# Refining a nanobody against a RelE/ParE family toxin

The target is a RelE/ParE family toxin from a type II toxin-antitoxin system of Sedimentibacter sp. The binding site spans several strands, the neighboring tyrosine-rich and C-terminal loops, and the edge of a helix.

Target sequence: MTMKISILRLAKDDLKEIHIHLSGFGEKPSEKFRESFKKFCTNVKDNPPMYGQYKYNPVYRKAVILYDYLIFYQVDEDNNTVKIYRVLHGKRNTENFI

Starting nanobody sequence: QVQLVESGGGLVQAGGSLRLSCVVSGSTEYVLQMGWYRQAPGKQRELVAAILIEGTTAYVDSVKGRFTISKDNAKKTVYLQMNSLKPEDTADYFCNLFKVGRTITQVWGQGTQVTVSS

Co-folded model of the target and the binder:
Amino acid sequence: MTMKISILRLAKDDLKEIHIHLSGFGEKPSEKFRESFKKFCTNVKDNPPMYGQYKYNPVYRKAVILYDYLIFYQVDEDNNTVKIYRVLHGKRNTENFI
Amino acid sequence: QVQLVESGGGLVQAGGSLRLSCVVSGSTEYVLQMGWYRQAPGKQRELVAAILIEGTTAYVDSVKGRFTISKDNAKKTVYLQMNSLKPEDTADYFCNLFKVGRTITQVWGQGTQVTVSS
Repeated sequence: MTMKISILRLAKDDLKEIHIHLSGFGEKPSEKFRESFKKFCTNVKDNPPMYGQYKYNPVYRKAVILYDYLIFYQVDEDNNTVKIYRVLHGKRNTENFI
Repeated sequence: QVQLVESGGGLVQAGGSLRLSCVVSGSTEYVLQMGWYRQAPGKQRELVAAILIEGTTAYVDSVKGRFTISKDNAKKTVYLQMNSLKPEDTADYFCNLFKVGRTITQVWGQGTQVTVSS
């Protein structure tokens, strides 16, 4: 079953920052990242639960793509939509459970 | 800093209703989700209900149709309306925020006890 992709505002901002960052290393890294992100989108449109639930909050699923970027997404079956909430680099991702 | 203060717990007979409130103080920037968890004695804390930043709600199966999560942005308050309560709903109920900013953070309240007698 093919679903729609909805990239929420914070994730759009994340992608913009990633593009700027990777472009500083030349066009190839930015291009490869875009291809990896596009592949992720294709995969979740066809198989929304392909990636596992996030251990610390199972409302979200977490994917890891090229260059160790994490994608936090949620499958909204009622609206036939995969919603992408954040795209963050894994090394900057520090978990704090207080 | 973000603080969460729960209220509305108590003792109620089976079939009764309670409304939990959670007042949020401080910045809610990068909060993706607000919700309620519960923990019965000797058990792991479990998600009961969540409301996501864009309004989507989620519930654990055992409370669907009986519990309703909502929020009032003006009052910075998250509610859990609990109807048709059962003894198995007896637990400490915790308000929670899920933030994904520079770091991934969960913020917890102190909890409010709900006891449902048969």

Nothing here is measured: all structures and effects on binding are computed. Numbering is sequential along each chain, with no antibody scheme, and residues belong to the binder unless marked as the target's. Each step modifies the running best, initially the starting nanobody.

## Step 1: E54→D, F98→H, V107→F

E54 in CDR2 forms a salt bridge with target K83 and a hydrogen bond with target Y85. In CDR3, F98 rests against target Y54, N57 and Y60, while V107 has no steady partner.

In the presence of these substitutions, predicted binding appears greatly diminished. No reliable pose emerges, so the contacts cannot identify the cause.

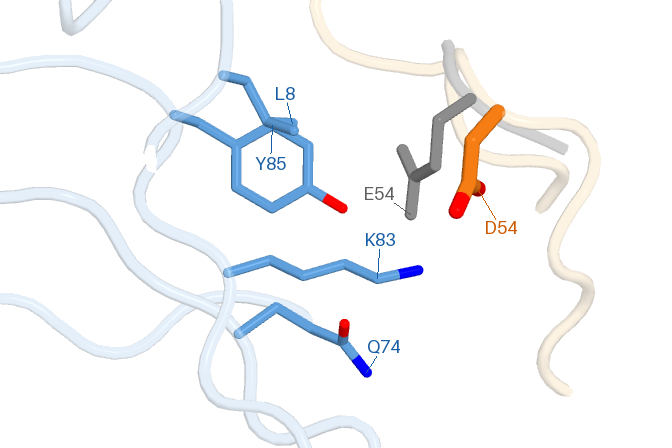
E54→D overlaid on the earlier pose near target K83 and Y85, with the old side chain gray, the new one orange and target residues blue. Dashes in these pictures mark polar contacts in a single prediction; the text counts only contacts that most of the models share.

## Step 2: F98→P, V100→I, I104→M

F98 meets the target's tyrosine-rich loop, and V100 touches target R86. I104 lies against target Y54, F72 and E95, pairing its backbone with target T94 and N96.

With these substitutions, the modelled association seems to deteriorate sharply. The pose is uncertain, but proline removes both an aromatic ring and a backbone NH, which could distort CDR3.

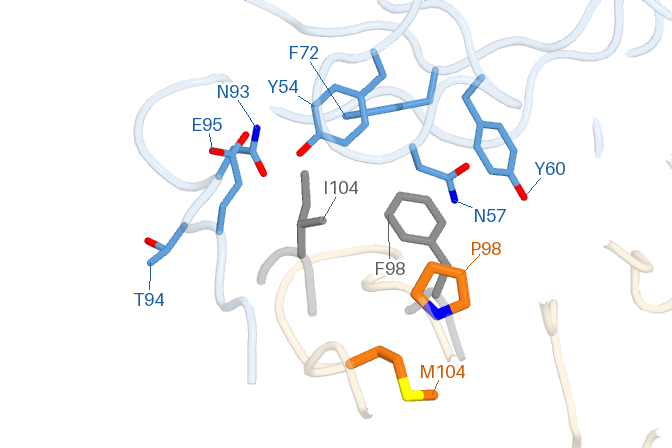
I104→M and F98→P overlaid on the earlier pose near target Y54, Y60 and F72.

## Step 3: Q33→T, A58→K

Q33 in CDR1 hydrogen-bonds to target N57 and touches target V59 and Y60. A58 in CDR2 makes no lasting contact.

The predicted complex is likely tighter than with the running best, and both substitutions carry forward. T33 touches and hydrogen-bonds to target Y60, while K58 grazes target V59, Q74 and V75. L52 loses target Y60, and T103 eases off target T94. Threonine's short polar side chain may suit the tyrosine, though either substitution could be responsible.

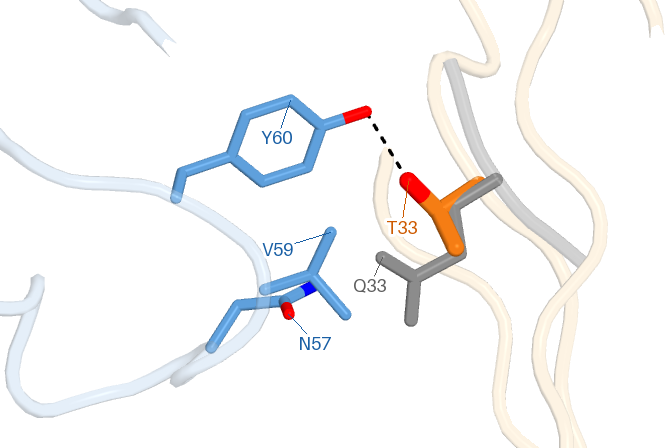
Q33→T beside target N57, V59 and Y60.

## Step 4: T33→M, I53→L, F98→V

T33 bonds to target Y60, I53 in CDR2 leans on target Y85, and F98 meets target Y54, N57 and Y60.

Bottom line on this trio: much poorer predicted binding. No dependable pose results. Removing a hydroxyl and a ring that both engage target Y60 is one plausible cause.

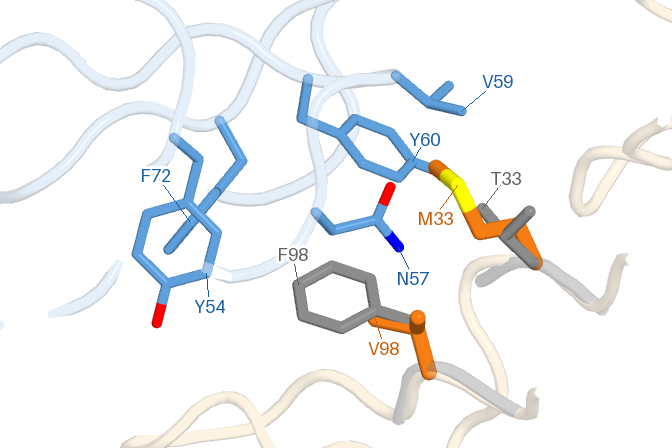
F98→V and T33→M overlaid on the earlier pose near target Y54, N57 and Y60.

## Step 5: Y30→L, V100→E, G101→M

Y30 in CDR1 covers target L10. V100 touches target R86 and bonds to it through the backbone, while G101's backbone bonds to target N93.

In the presence of these substitutions, predicted binding appears diminished. L30 and E100 only brush their partners, M101 has none, and F98 and I104 shed contacts, although framework L47 gains target P58. Despite its charge, glutamate forms no salt bridge with target R86. CDR3 may be seated less well.

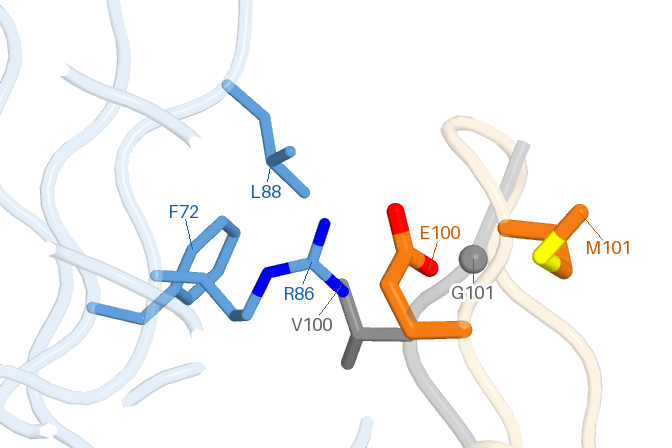
V100→E and G101→M near target F72, R86 and L88.

## Step 6: G101→Y, I104→L, T105→I

G101 and I104 make backbone hydrogen bonds along the target's C-terminal loop, where T105 skims target N96.

With these substitutions, the computed association seems to deteriorate. L104 still touches target Y54 and F72, but its backbone pairing disappears. Y101 makes only glancing contacts, and I105 no steady ones. The lost hydrogen bonds probably outweigh V100's new contact with target L88.

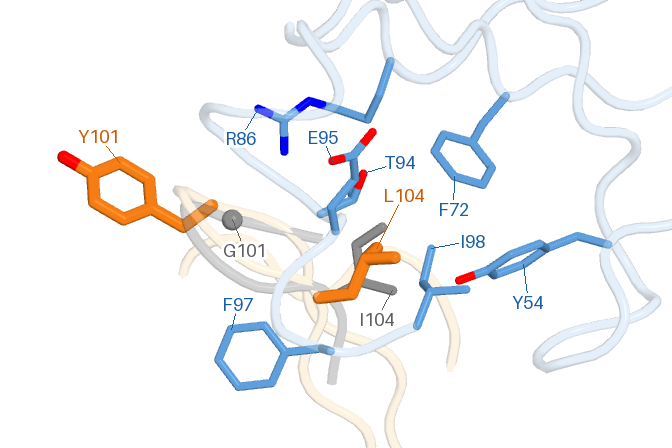
I104→L and G101→Y near target Y54, F72, R86 and T94.

## Step 7: I53→K, G101→A

I53 sits against target Y85, and G101 bonds to target N93.

The predicted complex is likely far looser than with the running best. Its geometry is unresolved. Lysine may bring charge into a nonpolar contact, or alanine may restrict a turn that needs glycine.

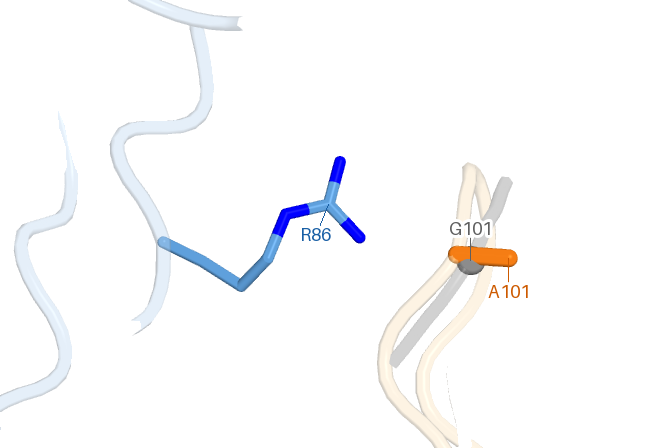
G101→A near target R86.

## Step 8: T28→I, M34→I, K99→R

T28 and M34 in CDR1 and K99 in CDR3 all lack steady target contacts.

Bottom line on these three: improved predicted binding, and all join the running best. The new residues also stay off the target, while V100 gains target F72. Direct contacts do not explain the result, which may reflect a change in loop shape.

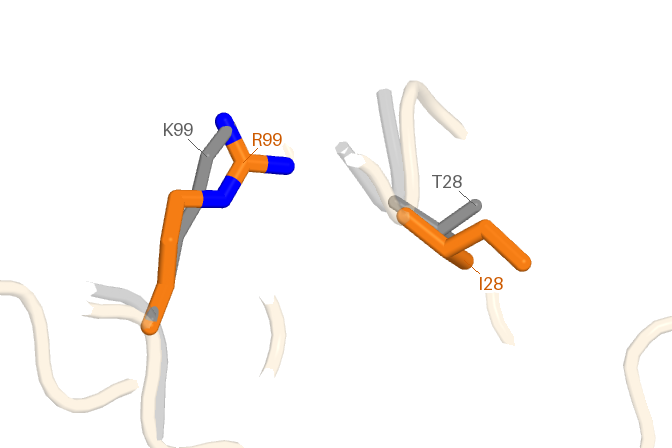
T28→I and K99→R, with no target residue close enough to draw.

## Step 9: L32→S, L52→I

L32 in CDR1 lies against target Y60 and R86, with a backbone bond to the tyrosine. L52 in CDR2 contacts target V59, Q74 and Y85.

In the presence of this pair, modelled binding appears severely diminished. The binder cannot be placed reliably. Serine sacrifices nonpolar surface and isoleucine branches closer to the backbone, so either could spoil the fit.

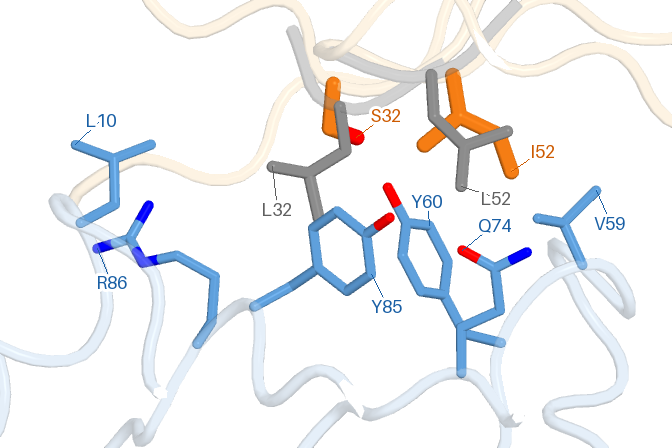
L52→I and L32→S near target V59, Y60, Y85 and R86.

## Step 10: Y30→N, T56→F, V100→A

Y30 touches target L10, T56 in CDR2 hydrogen-bonds to target K83, and V100 meets target F72 and R86.

With these substitutions, the predicted association seems to deteriorate greatly. No trustworthy pose is available, and the effects of losing a ring, a hydroxyl and some bulk cannot be separated.

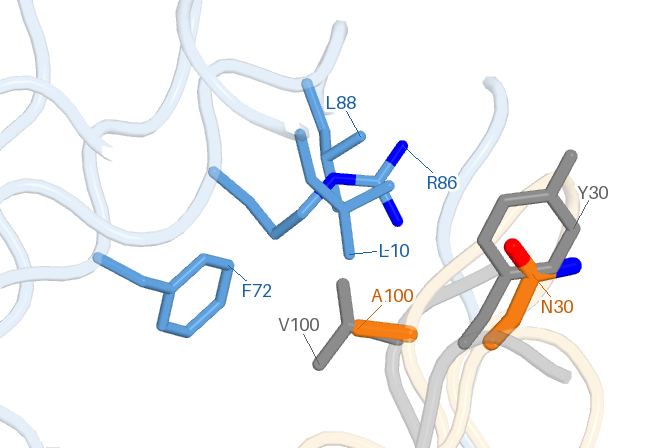
V100→A and Y30→N near target L10, F72 and R86.

## Step 11: E54→D

E54 now touches target L8 and Y85, alongside its bonds to target K83 and Y85.

The predicted complex is likely no different from the running best, so E54 stays. The shorter aspartate keeps all these interactions. This points to F98→H or V107→F as the likelier problem in step 1.

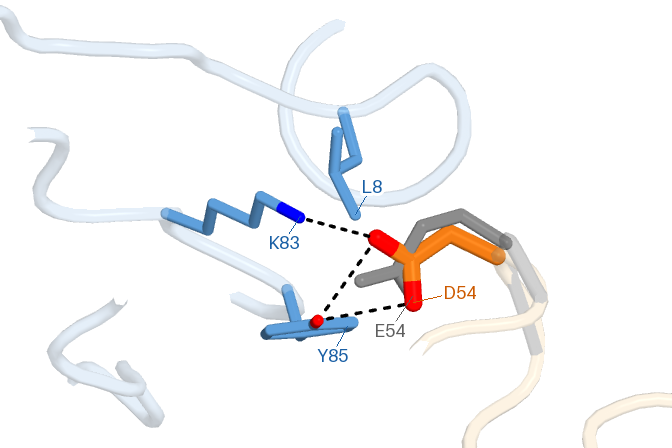
E54→D beside target L8, K83 and Y85.

## Step 12: L52→M, G101→F

L52 rests on target V59, Q74 and Y85, and G101 bonds to target N93.

Bottom line on this pair: poorer predicted binding. M52 keeps leucine's contacts and adds target Y60, and K58 gains a bond to target V75. F101, however, loses the backbone bond and merely grazes target R86 and L88. Every glycine replacement so far accompanies a decline, suggesting that its flexibility matters, though none is tested alone.

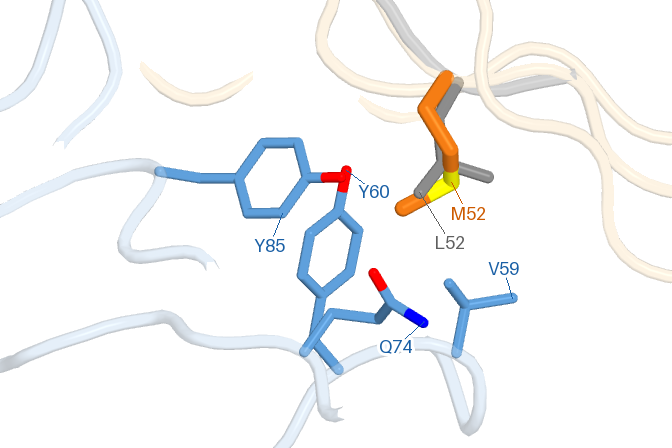
L52→M among target V59, Y60, Q74 and Y85.

## Step 13: I28→V, V100→S, T103→I

I28 has no steady partner, V100 contacts target F72 and R86, and T103 in CDR3 brushes target N93 and T94.

In the presence of these substitutions, computed binding appears strongly diminished. S100 keeps only the backbone bond to target R86, and I103 settles against target T94. I104 gains target L88 but loses target Y54 and its pairing with target T94, while L52 loses target Q74. A polar residue at 100 or added bulk at 103 may shift CDR3.

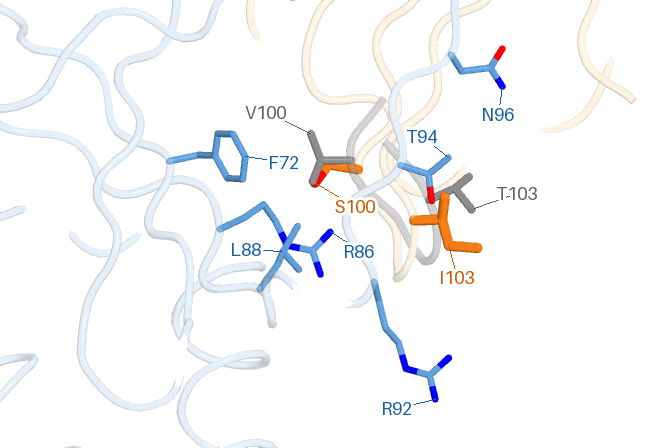
V100→S and T103→I near target F72, R86 and T94.

## Step 14: E54→W, Q106→I

E54 engages target L8, K83 and Y85, and Q106 in CDR3 lies against target F97.

With these substitutions, the modelled association seems to hold, and the running best is unchanged. W54 still touches target L8 and Y85, but its polar bonds disappear, as does T56's bond to target K83. I106 adds target Y56 and backbone pairing with target N96 and I98. Gains in CDR3 may offset losses in CDR2.

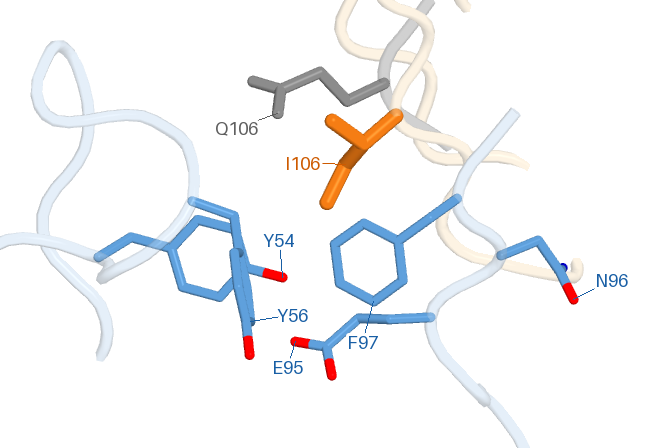
Q106→I near target Y56, N96 and F97.

## Step 15: V100→A

V100 touches target F72 and R86, with a backbone bond to the arginine.

The predicted complex is likely tighter than with the running best, and A100 is kept. Alanine retains only the backbone bond, but Y30 gains target R86, F98 gains target F97, and R102 pairs its backbone with target T94. A smaller nonpolar side chain may let CDR3 settle closer. The decline in step 10 therefore probably involves Y30→N or T56→F.

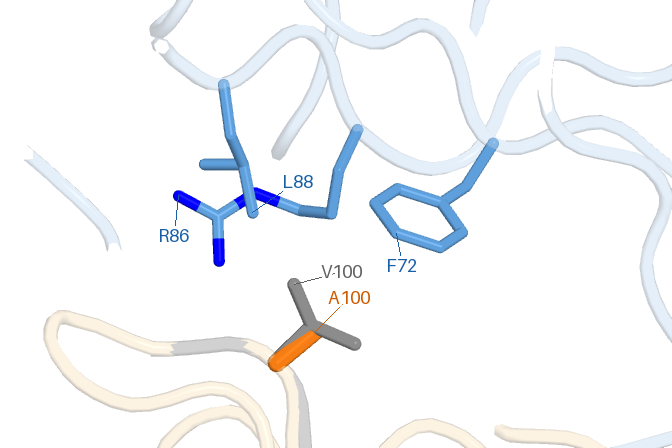
V100→A beside target F72, R86 and L88.

## Step 16: F98→M

F98 nestles among target Y54, N57, Y60 and F97.

Bottom line on F98→M: much poorer predicted binding. M98 keeps these partners except target F97. Although Q106 gains a bond to target Y56, G101 and R102 lose their backbone bonds and I104 loses target E95. A rigid, nonpolar ring probably braces CDR3 in this aromatic cluster, consistent with the declines in variants carrying histidine, proline or valine here.

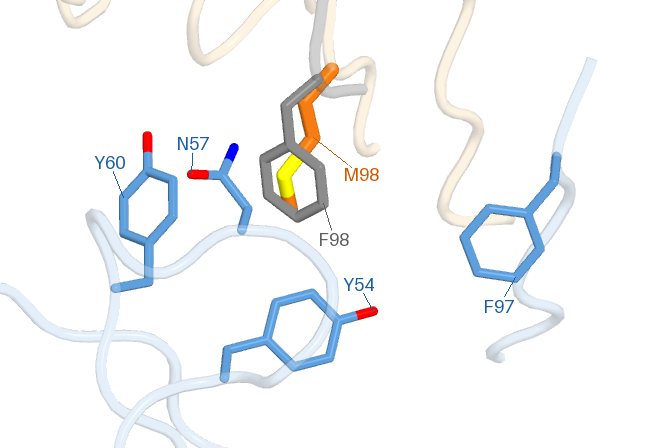
F98→M among target Y54, N57, Y60 and F97.

## What this target wants from a binder

The overall best design comes from step 15. It carries T28→I, Q33→T, M34→I, A58→K, K99→R and V100→A, and is predicted to bind far better than the start, with a confidently modelled interface.

Final sequence: QVQLVESGGGLVQAGGSLRLSCVVSGSIEYVLTIGWYRQAPGKQRELVAAILIEGTTKYVDSVKGRFTISKDNAKKTVYLQMNSLKPEDTADYFCNLFRAGRTITQVWGQGTQVTVSS

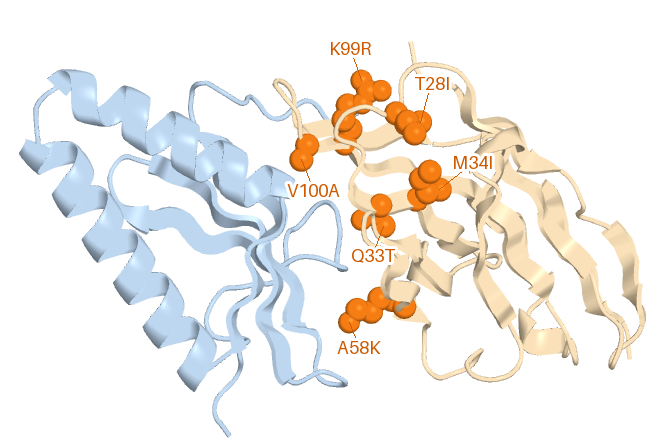
The final complex, with the target pale blue, the binder pale orange and side chains that differ from the start as orange spheres.

The predictions favor a CDR3 whose backbone bonds along target N93, T94 and N96, with F98 and I104 set against the nearby aromatic residues. Single substitutions support phenylalanine at 98 and a small nonpolar alanine at 100. Support for G101 and I104 comes only from combined changes.

Elsewhere, the favored design places L32 and a short hydrogen-bonding T33 against target Y60, aromatic Y30 against target L10 and R86, and nonpolar L52 and I53 against target Y85. T56 and either acidic residue at 54 complement target K83.

The predictions argue most clearly against replacing F98. More tentatively, they discourage polar residues at 100, any side chain at 101, and changes that add side-chain contact at the expense of CDR3's backbone hydrogen bonds.